# A nanobody against a DUF3223 domain

A tyrosine stands out from an alanine-rich helix of the target, a DUF3223 domain-containing protein from Pseudomonadota. The binder that meets it is a 113-residue nanobody (VHH). All structures and effects on binding described here come from calculation, and none from experiment.

Target: MAKKVTVKSGTVYTTLGAAQAYFDALREGTAIEGKLSDPDRSDVLDIYHRYCQLDSWAGEVKDTVDVVAVWDNRQRGRGQYAQTKTFAVVSESGERSIFSIGKALAKIAV

Starting nanobody: QVQLQESGGGLVQAGGSLRLSCAASGNIDSIDVMGWYRQAPGKEREFVAAITYNGRAFYADSVKGRFTISRDNAKNTVYLQMNSLKPEDTAVYYCASIGGGYWGQGTQVTVSS

The predicted pose of the binder on its target:
């Protein structure tokens, strides 16, 4: 039986792949430094926090209010990789945390 | 099993337009999100545009304002209207069932300067 993903807005993706397709398209279609709007913003924030709780991530940014698309440059110097677009959650104080939406969805799928 | 068939590619001068079509057939339960990717020689395949079943569209930054994705759910067909074409748009364009794992064979778009 395929695992499902339910998001805060109430949408149920009947497969992990369907959820990943939607959020991959959302990420790729969001301009760099562009903010998500609701319900996508609320859904991605919820996914982030559920992921952090399930993965016991000590670096979870709390009090998140926005999601932005950013370039992930963390591996840029090792093999001349192209820049990768990713989501970052943003706190009220401006602290940011990059995370993999695909890994997060895989973790929360039931 | 889903089959995806692209059409509409070709050679066009810079500033011109092309319209790509992608017809889906077979067991179409897995075509909720349909899209276009492209691959230029020597480059990785990159996202171009996607559209949900309900008509919400997403675009790569490089094509926003120039390309329009649409779909006709009655015909199981997705379209990519490409305007103001540039030489950097030259690539093989692939239709995809995003997340479903189905790809078309690709159609060549060549934009001459």
């Amino acid at each position: 039986m395929a695992k499902k993903v339910t998001v805060k807005s109430g949408t149920v993706y009947t497969t992990l792949g369907a959820a990943q397709a939607y959020f991959d398209a959302l990420r790729e279609g969001t301009a760099i430094e562009g903010k998500l709007s609701d319900p996508d913003r609320s859904d991605v924030l919820d996914i982030y926090h559920r992921y952090c709780q399930l993965d016991s991530w000590a670096g979870e940014v709390k009090d998140t209010v926005d999601v932005v698309a950013v370039w992930d440059n963390r591996q840029r110097g090792r093999g001349q990789y192209a820049q990768t677009k990713t989501f970052a959650v943003v706190s009220e104080s401006g602290e940011r945390s990059i995370f993999s939406i695909g890994k997060a969805l895989a973790k929360i799928a039931v | 099993q889903v089959q995806l068939q692209e059409s509409g590619g070709g050679l066009v001068q810079a500033g011109g337009s092309l319209r790509l079509s992608c017809a889906a057939s077979g067991n179409i339960d897995s075509i909720d999100v349909m899209g276009w990717y492209r691959q230029a020689p020597g480059k990785e395949r990159e996202f171009v545009a996607a559209i949900t079943y309900n008509g919400r569209a997403f675009y790569a930054d490089s094509v926003k304002g120039r390309f329009t994705i649409s779909r006709d759910n009655a015909k199981n067909t997705v379209y990519l209207q490409m305007n103001s074409l540039k030489p950097e748009d030259t690539a093989v364009y692939y239709c995809a069932s995003i997340g479903g794992g189905y790809w078309g064979q690709g159609t060549q778009v060549t934009v001459s300067s």

Numbering is sequential along each chain and follows no antibody scheme. The nanobody's CDR2 surrounds that tyrosine, Tyr22, while its Val33 in CDR1 and Ile98 in CDR3 rest on target Ala21. From the framework, Phe47, Asp61 and Lys64 reach target Glu28, Ala31 and the backbone of Gly29, respectively. Each round mutates the current lead, initially this starting design, and is compared with it.

## Round 1: R56A

Binder Arg56, in CDR2, hydrogen-bonds to target Tyr22 and forms a salt bridge with Asp40. With alanine there, the nanobody is predicted to bind worse, and its pose is uncertain. A methyl group can make neither polar interaction, which probably explains the loss.

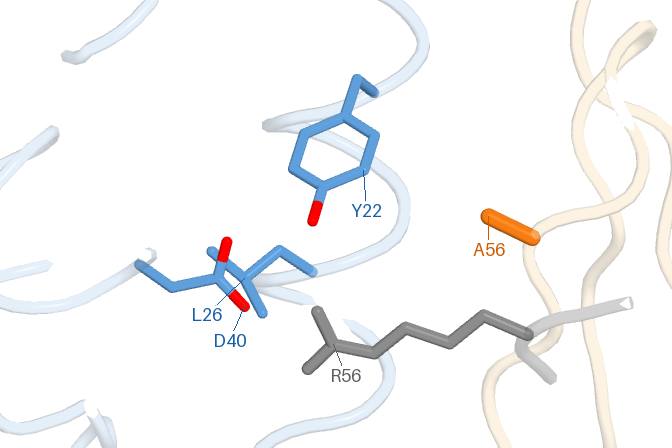
R56A beside target Tyr22, Leu26 and Asp40, with the old side chain gray, the new one orange and target residues blue. In every panel, a dashed line is a polar contact in that particular model; a bond that most other predictions lack is treated as absent in the text.

## Round 2: F58L/I98F

The binder's Phe58, in CDR2, lies against target Tyr22, Ala25 and Leu26, and its Ile98 covers Ala21. Predicted affinity falls with the two mutations, and no reliable pose emerges. Leucine may fill the patch less well than a flat ring, but either mutation could be responsible.

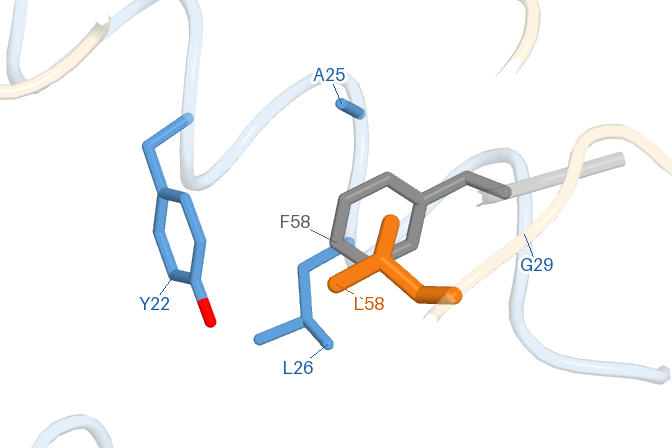
F58L near target Tyr22, Ala25, Leu26 and Gly29.

## Round 3: F58I

Isoleucine alone replaces the binder's ring over target Tyr22, Ala25 and Leu26. The variant is a poorer predicted binder and cannot be placed with confidence. Isoleucine is hydrophobic too, so the patch seems to need a particular shape as well as a nonpolar partner.

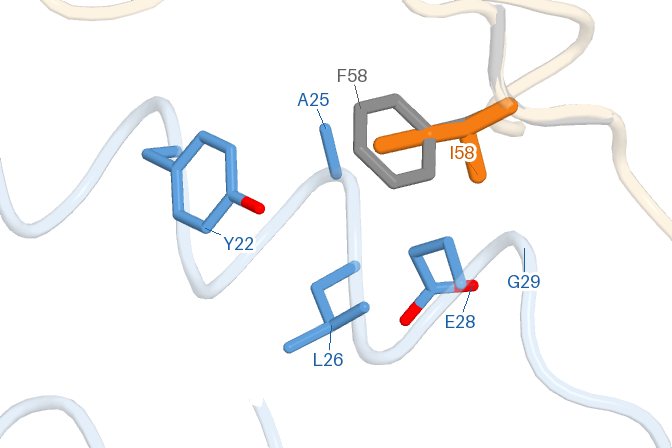
F58I laid onto the earlier pose, near target Tyr22, Ala25 and Leu26.

## Round 4: F58Y/G99R

Binder Phe58 gains a hydroxyl at the same patch, and Gly99 in CDR3, which only grazes target Gly17 and Ala21, becomes arginine. Together the mutations are predicted to impair binding, leaving the pose in doubt. Either the hydroxyl or the long charged side chain might fit badly against the helix.

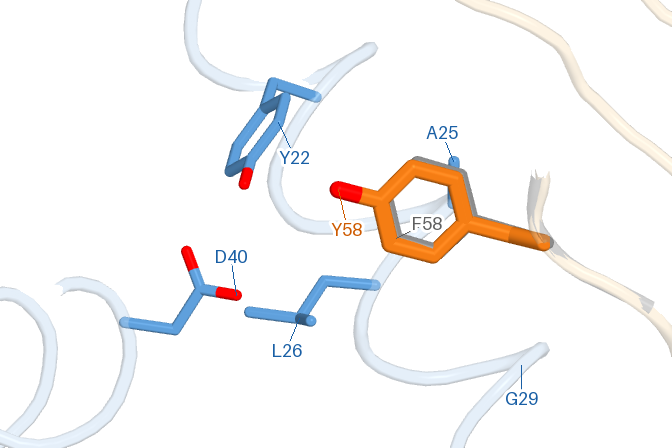
F58Y superposed on the earlier pose, with target Tyr22, Ala25, Leu26 and Asp40.

## Round 5: F58Y

Tyrosine is now the only mutation, replacing binder Phe58 against target Tyr22, Ala25 and Leu26. Predicted affinity is lower, again without a dependable pose. The hydroxyl is thus costly even without Arg99, perhaps because it lacks room or a hydrogen-bond partner.

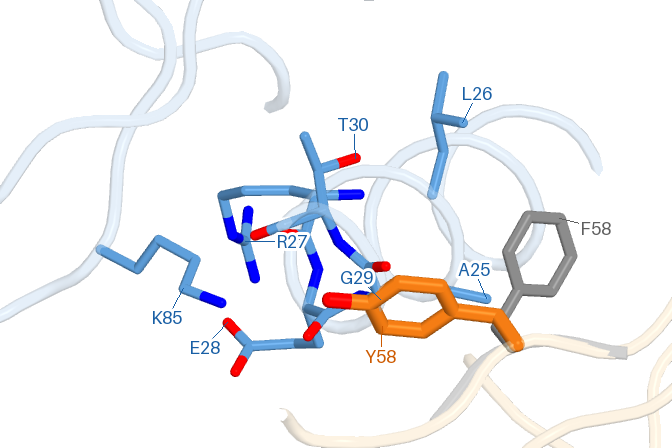
F58Y laid onto the earlier pose, near target Ala25, Leu26 and Gly29.

## Round 6: R56G/Y59S

Glycine replaces binder Arg56, the partner of target Tyr22 and Asp40, and serine replaces CDR2 Tyr59, which brushes Glu28 and Gly29. This variant is predicted to bind worse and has no well-defined placement. Losing the salt bridge could be enough, as round 1 suggests, though the serine may add to the cost.

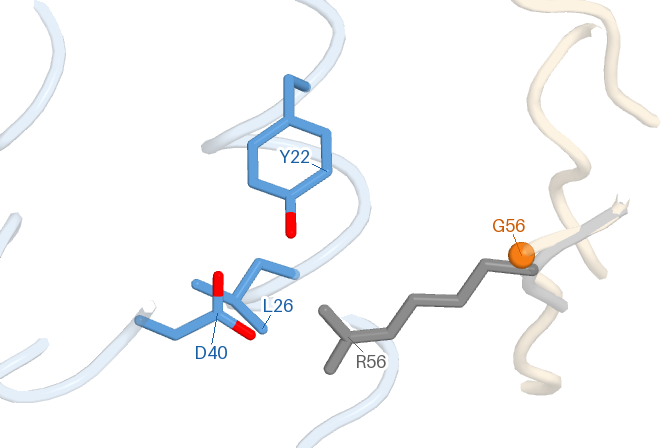
R56G superposed on the earlier pose, with target Tyr22, Leu26 and Asp40.

## Round 7: R56M

Methionine offers a long, neutral side chain where binder Arg56 engages target Tyr22 and Asp40. Predicted affinity falls, and the modelled complex is unreliable. Length apparently cannot stand in for a positive charge and a hydrogen-bond donor.

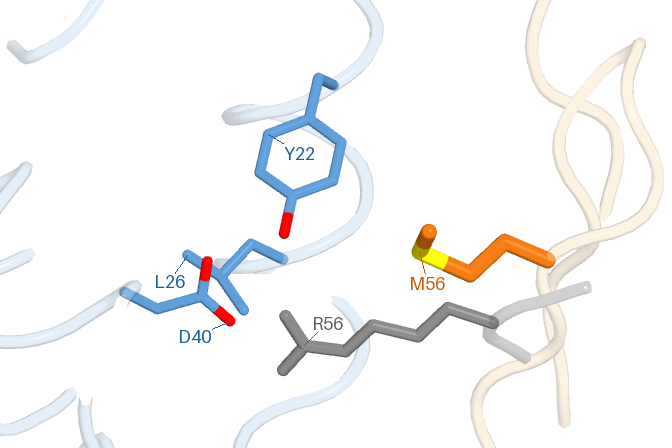
R56M beside target Tyr22, Leu26 and Asp40.

## Round 8: F58R/Y59R

Two arginines replace binder Phe58, on the target's Tyr22, Ala25 and Leu26, and Tyr59, at the edge of Glu28 and Gly29. The result is a poorer predicted binder with an uncertain pose. A charge on the nonpolar patch is a plausible cause, although both rings are lost at once.

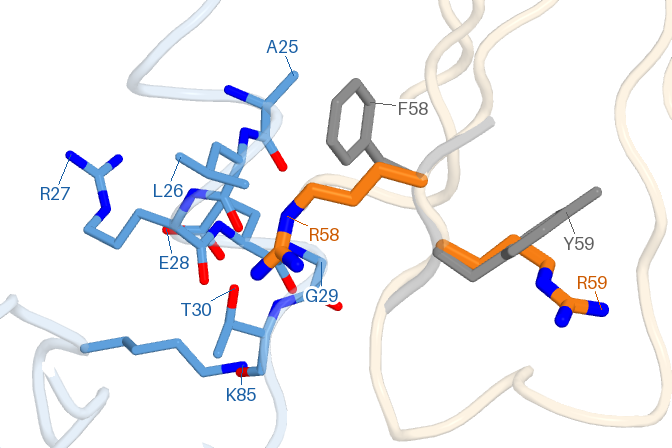
F58R/Y59R laid onto the earlier pose, near target Ala25, Leu26, Glu28 and Gly29.

## Round 9: T52S

Binder Thr52, in CDR2, sits against target Tyr22, and serine removes just its methyl group. The mutation is predicted to impair binding, and no trustworthy pose results. That methyl probably supplies useful packing against the tyrosine ring.

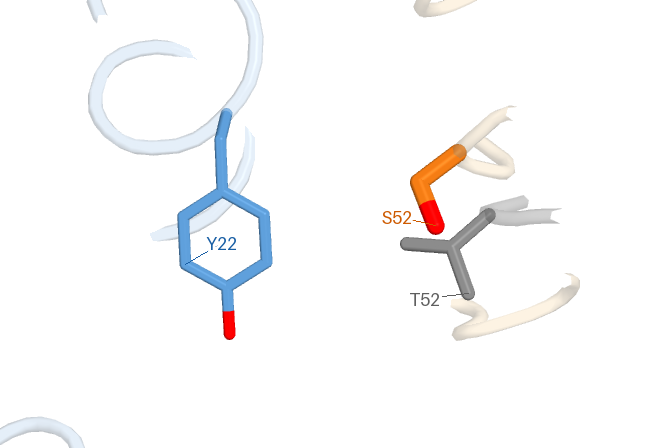
T52S next to target Tyr22.

## Round 10: R56K/I98F

Lysine replaces the binder's Arg56 at target Tyr22 and Asp40, while phenylalanine replaces its Ile98 on Ala21. Predicted affinity rises sharply, and this becomes the current lead.

Lys56 keeps both the hydrogen bond and the salt bridge, and Phe98 spreads across target Ala21 and Ala25. Small alanines leave a flat stretch of helix that should suit a ring, but the gain cannot be assigned to either mutation alone. Phe98 also appears in round 2, which points to Leu58 as the likelier problem there.

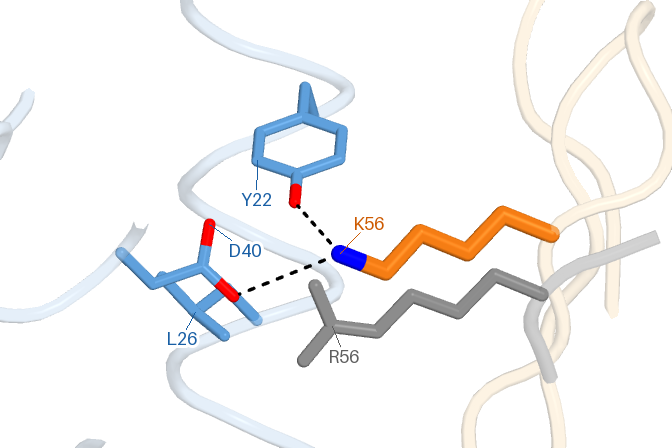
R56K beside target Tyr22, Leu26 and Asp40.

## Round 11: T52W

In the current lead, binder Thr52 still touches target Tyr22. With tryptophan in its place, the nanobody is predicted to bind better, and the mutation is carried forward. The indole contacts Tyr22 and reaches Thr11 on a target strand. Together with round 9, this suggests that the position rewards more nonpolar surface.

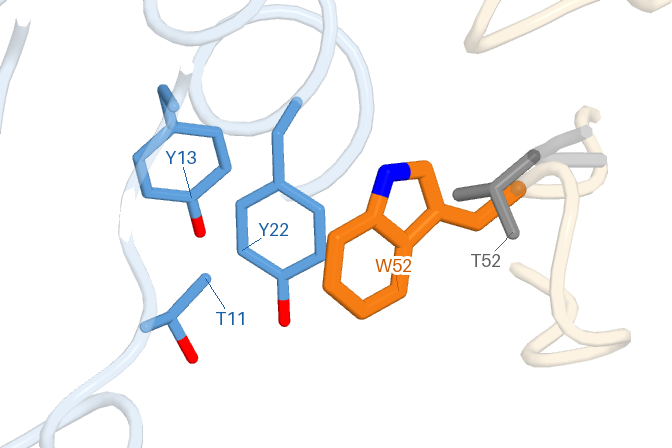
T52W among target Thr11, Tyr13 and Tyr22.

## Round 12: F58K/F98Y

Binder Phe58, on target Tyr22, Ala25 and Leu26, becomes lysine, and Phe98, on Ala21 and Ala25, becomes tyrosine. Predicted affinity is far lower, and the pose is unresolved. Both mutations bring polar groups to nonpolar contacts. Given the earlier results at position 58, the lysine is suspect, so little can be concluded about Tyr98.

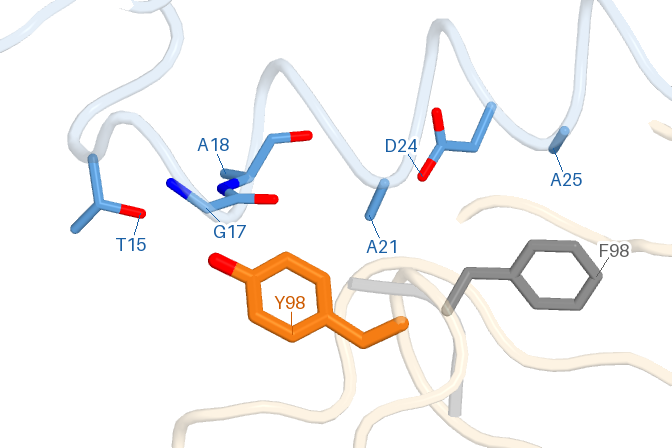
F98Y laid onto the earlier pose, near target Ala21, Asp24 and Ala25.

## Round 13: S30G/G99E

Binder Ser30, in CDR1, has no lasting contact with the target, and Gly99 only skims Gly17 and Ala21. The pair of mutations is predicted to improve binding, and both enter the current lead.

Gly30 makes no steady contact either, but Glu99 rests on target Ala21, and binder Phe98 now also reaches Asp24. Glutamate's methylene groups may add packing while its charge stays exposed. An indirect effect of Gly30 on loop shape remains possible.

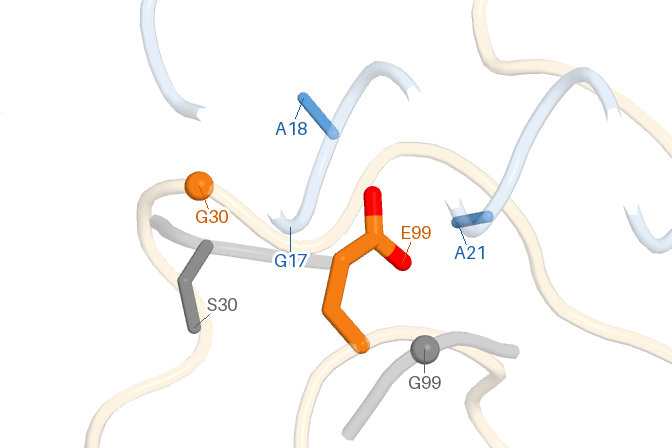
The S30G/G99E variant with target Gly17, Ala18 and Ala21.

## Round 14: Y59D/F98R

Aspartate replaces binder Tyr59, now in light contact with just target Gly29, and arginine replaces Phe98 over Ala21, Asp24 and Ala25. The variant is predicted to bind much worse, with no credible pose. Arginine might pair with Asp24 in principle, but any such benefit seems outweighed by the loss of one or both rings.

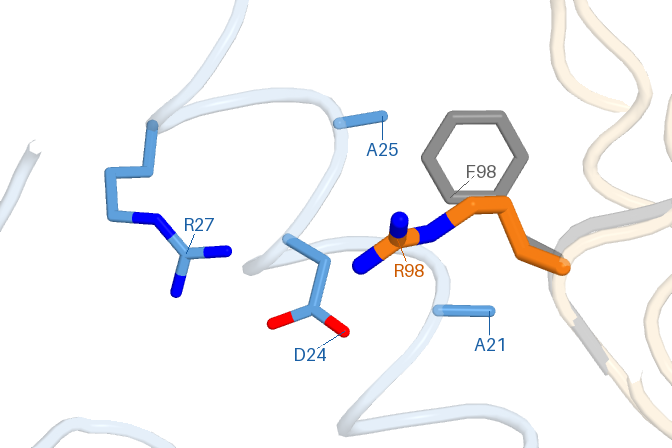
F98R superposed on the earlier pose, near target Ala21, Asp24, Ala25 and Arg27.

## Round 15: Y59T

Threonine alone replaces binder Tyr59, which hardly meets target Gly29. Predicted affinity falls steeply, and the placement becomes uncertain. So faint a contact does not explain the drop. The ring may instead support the nanobody's own structure beside Phe58.

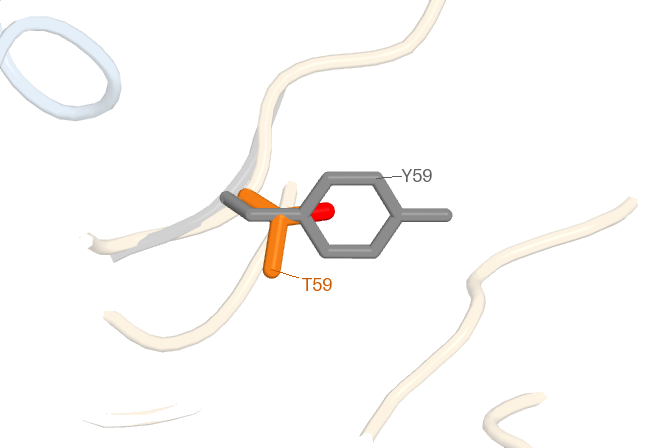
Y59T laid onto the earlier pose, with no target residue close enough to draw.

## Round 16: W52S/E99G

Binder Trp52, whose steady partner in the current lead is target Tyr22, becomes serine, and Glu99 on Ala21 reverts to glycine. This is a much poorer predicted binder. Ser52 holds no steady contact, and Gly99 only brushes target Gly17 and Ala21. Binder Lys56 now packs against Tyr22, but that apparently cannot make up for the surface lost.

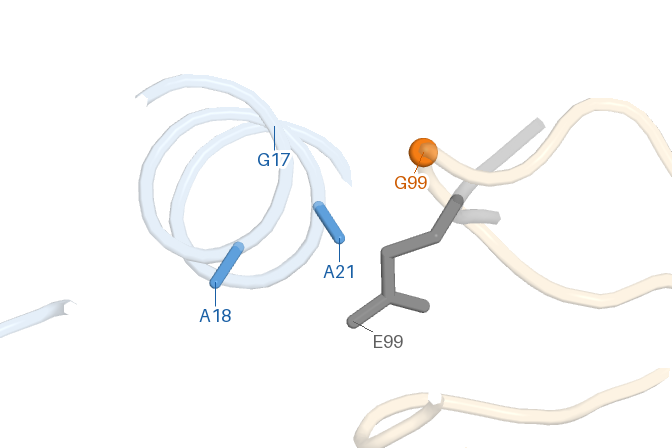
E99G near target Gly17, Ala18 and Ala21.

## Round 17: Y59F

Phenylalanine removes the hydroxyl from binder Tyr59, at the fringe of target Gly29. Predicted affinity is essentially unchanged, and the current lead keeps its tyrosine. Phe59 lightly touches target Glu28 and Gly29. Set against round 15, this suggests that the ring matters and the hydroxyl is dispensable.

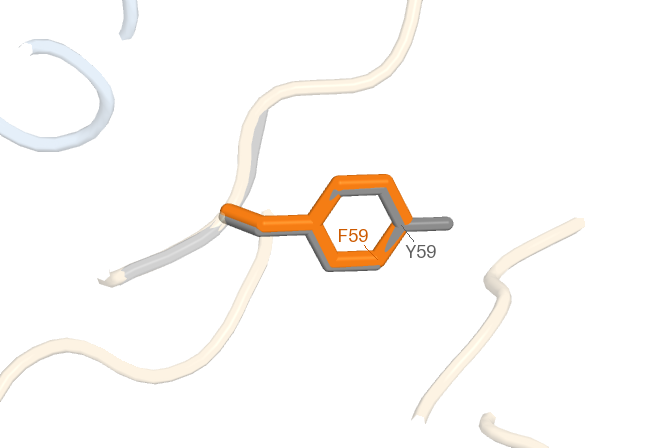
Y59F, with no target residue near enough to be shown.

## Round 18: W52T/E99G

Binder Trp52 on target Tyr22 and Glu99 on Ala21 both return to their starting residues. The reversion is predicted to impair binding. Thr52 still packs against Tyr22, but Gly99 makes only glancing contact, and binder Phe98 loses target Asp24. The loss is milder than in round 16, which differs only in having Ser52, so threonine's methyl again appears useful.

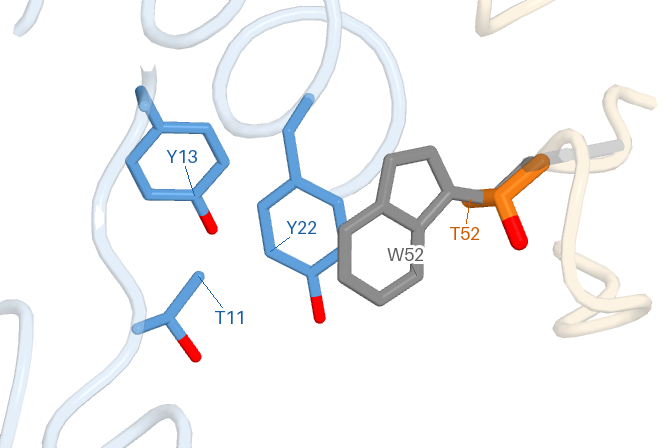
W52T among target Thr11, Tyr13 and Tyr22.

## Round 19: A50L/F58Y

Leucine replaces CDR2 Ala50, which just reaches target Ala25, and tyrosine replaces binder Phe58 on Tyr22, Ala25 and Leu26. Predicted affinity is far lower, and the pose is doubtful. Tyr58 is already unfavorable alone in round 5. Leu50 may also crowd the helix, but its own effect is unknown.

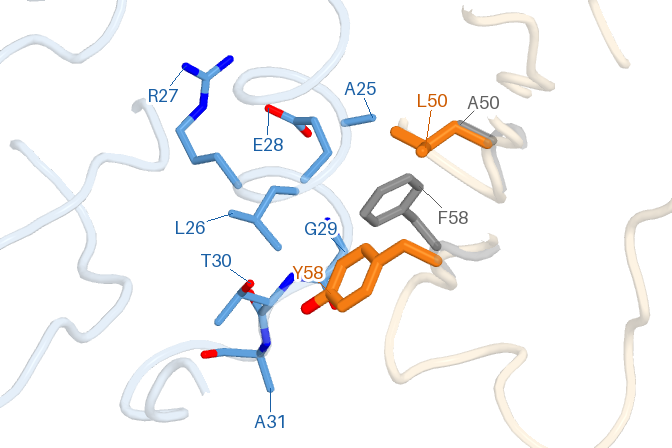
A50L/F58Y laid onto the earlier pose, near target Ala25, Leu26 and Gly29.

## What this target wants from a binder

The best design is the round 13 lead, carrying S30G/T52W/R56K/I98F/G99E. It is predicted to bind far better than the starting nanobody, and its interface is modelled with confidence.

Final nanobody: QVQLQESGGGLVQAGGSLRLSCAASGNIDGIDVMGWYRQAPGKEREFVAAIWYNGKAFYADSVKGRFTISRDNAKNTVYLQMNSLKPEDTAVYYCASFEGGYWGQGTQVTVSS

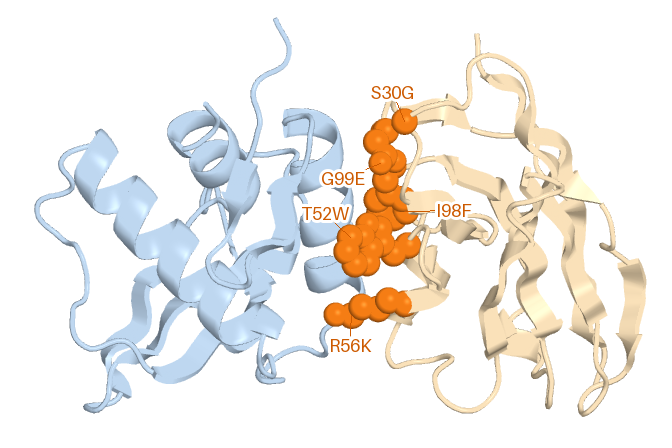
The whole final complex, with the target pale blue, the binder pale orange and side chains that differ from the start as orange spheres.

The predictions favor surrounding target Tyr22 with three CDR2 side chains. Binder position 52 does best with a large aromatic, tryptophan ahead of threonine and serine last. Position 56 calls for a positive hydrogen-bond donor, lysine or arginine, that links Tyr22 and Asp40. Position 58 calls for phenylalanine over Tyr22, Ala25 and Leu26, since every variant that replaces it is predicted to bind worse.

Along the rest of the helix, the favored design lays binder Phe98 across target Ala21, Asp24 and Ala25, with Glu99 and Val33 also on Ala21. The benefits of Phe98 and Glu99 are inferred from paired mutations. Framework Phe47 and Asp61 contact target Glu28 and Ala31, though neither is varied.

The predictions argue against neutral residues at binder position 56, serine at 52, and aliphatic, charged or hydroxyl-bearing side chains at 58. They also favor keeping an aromatic ring at 59, even though it scarcely meets the target.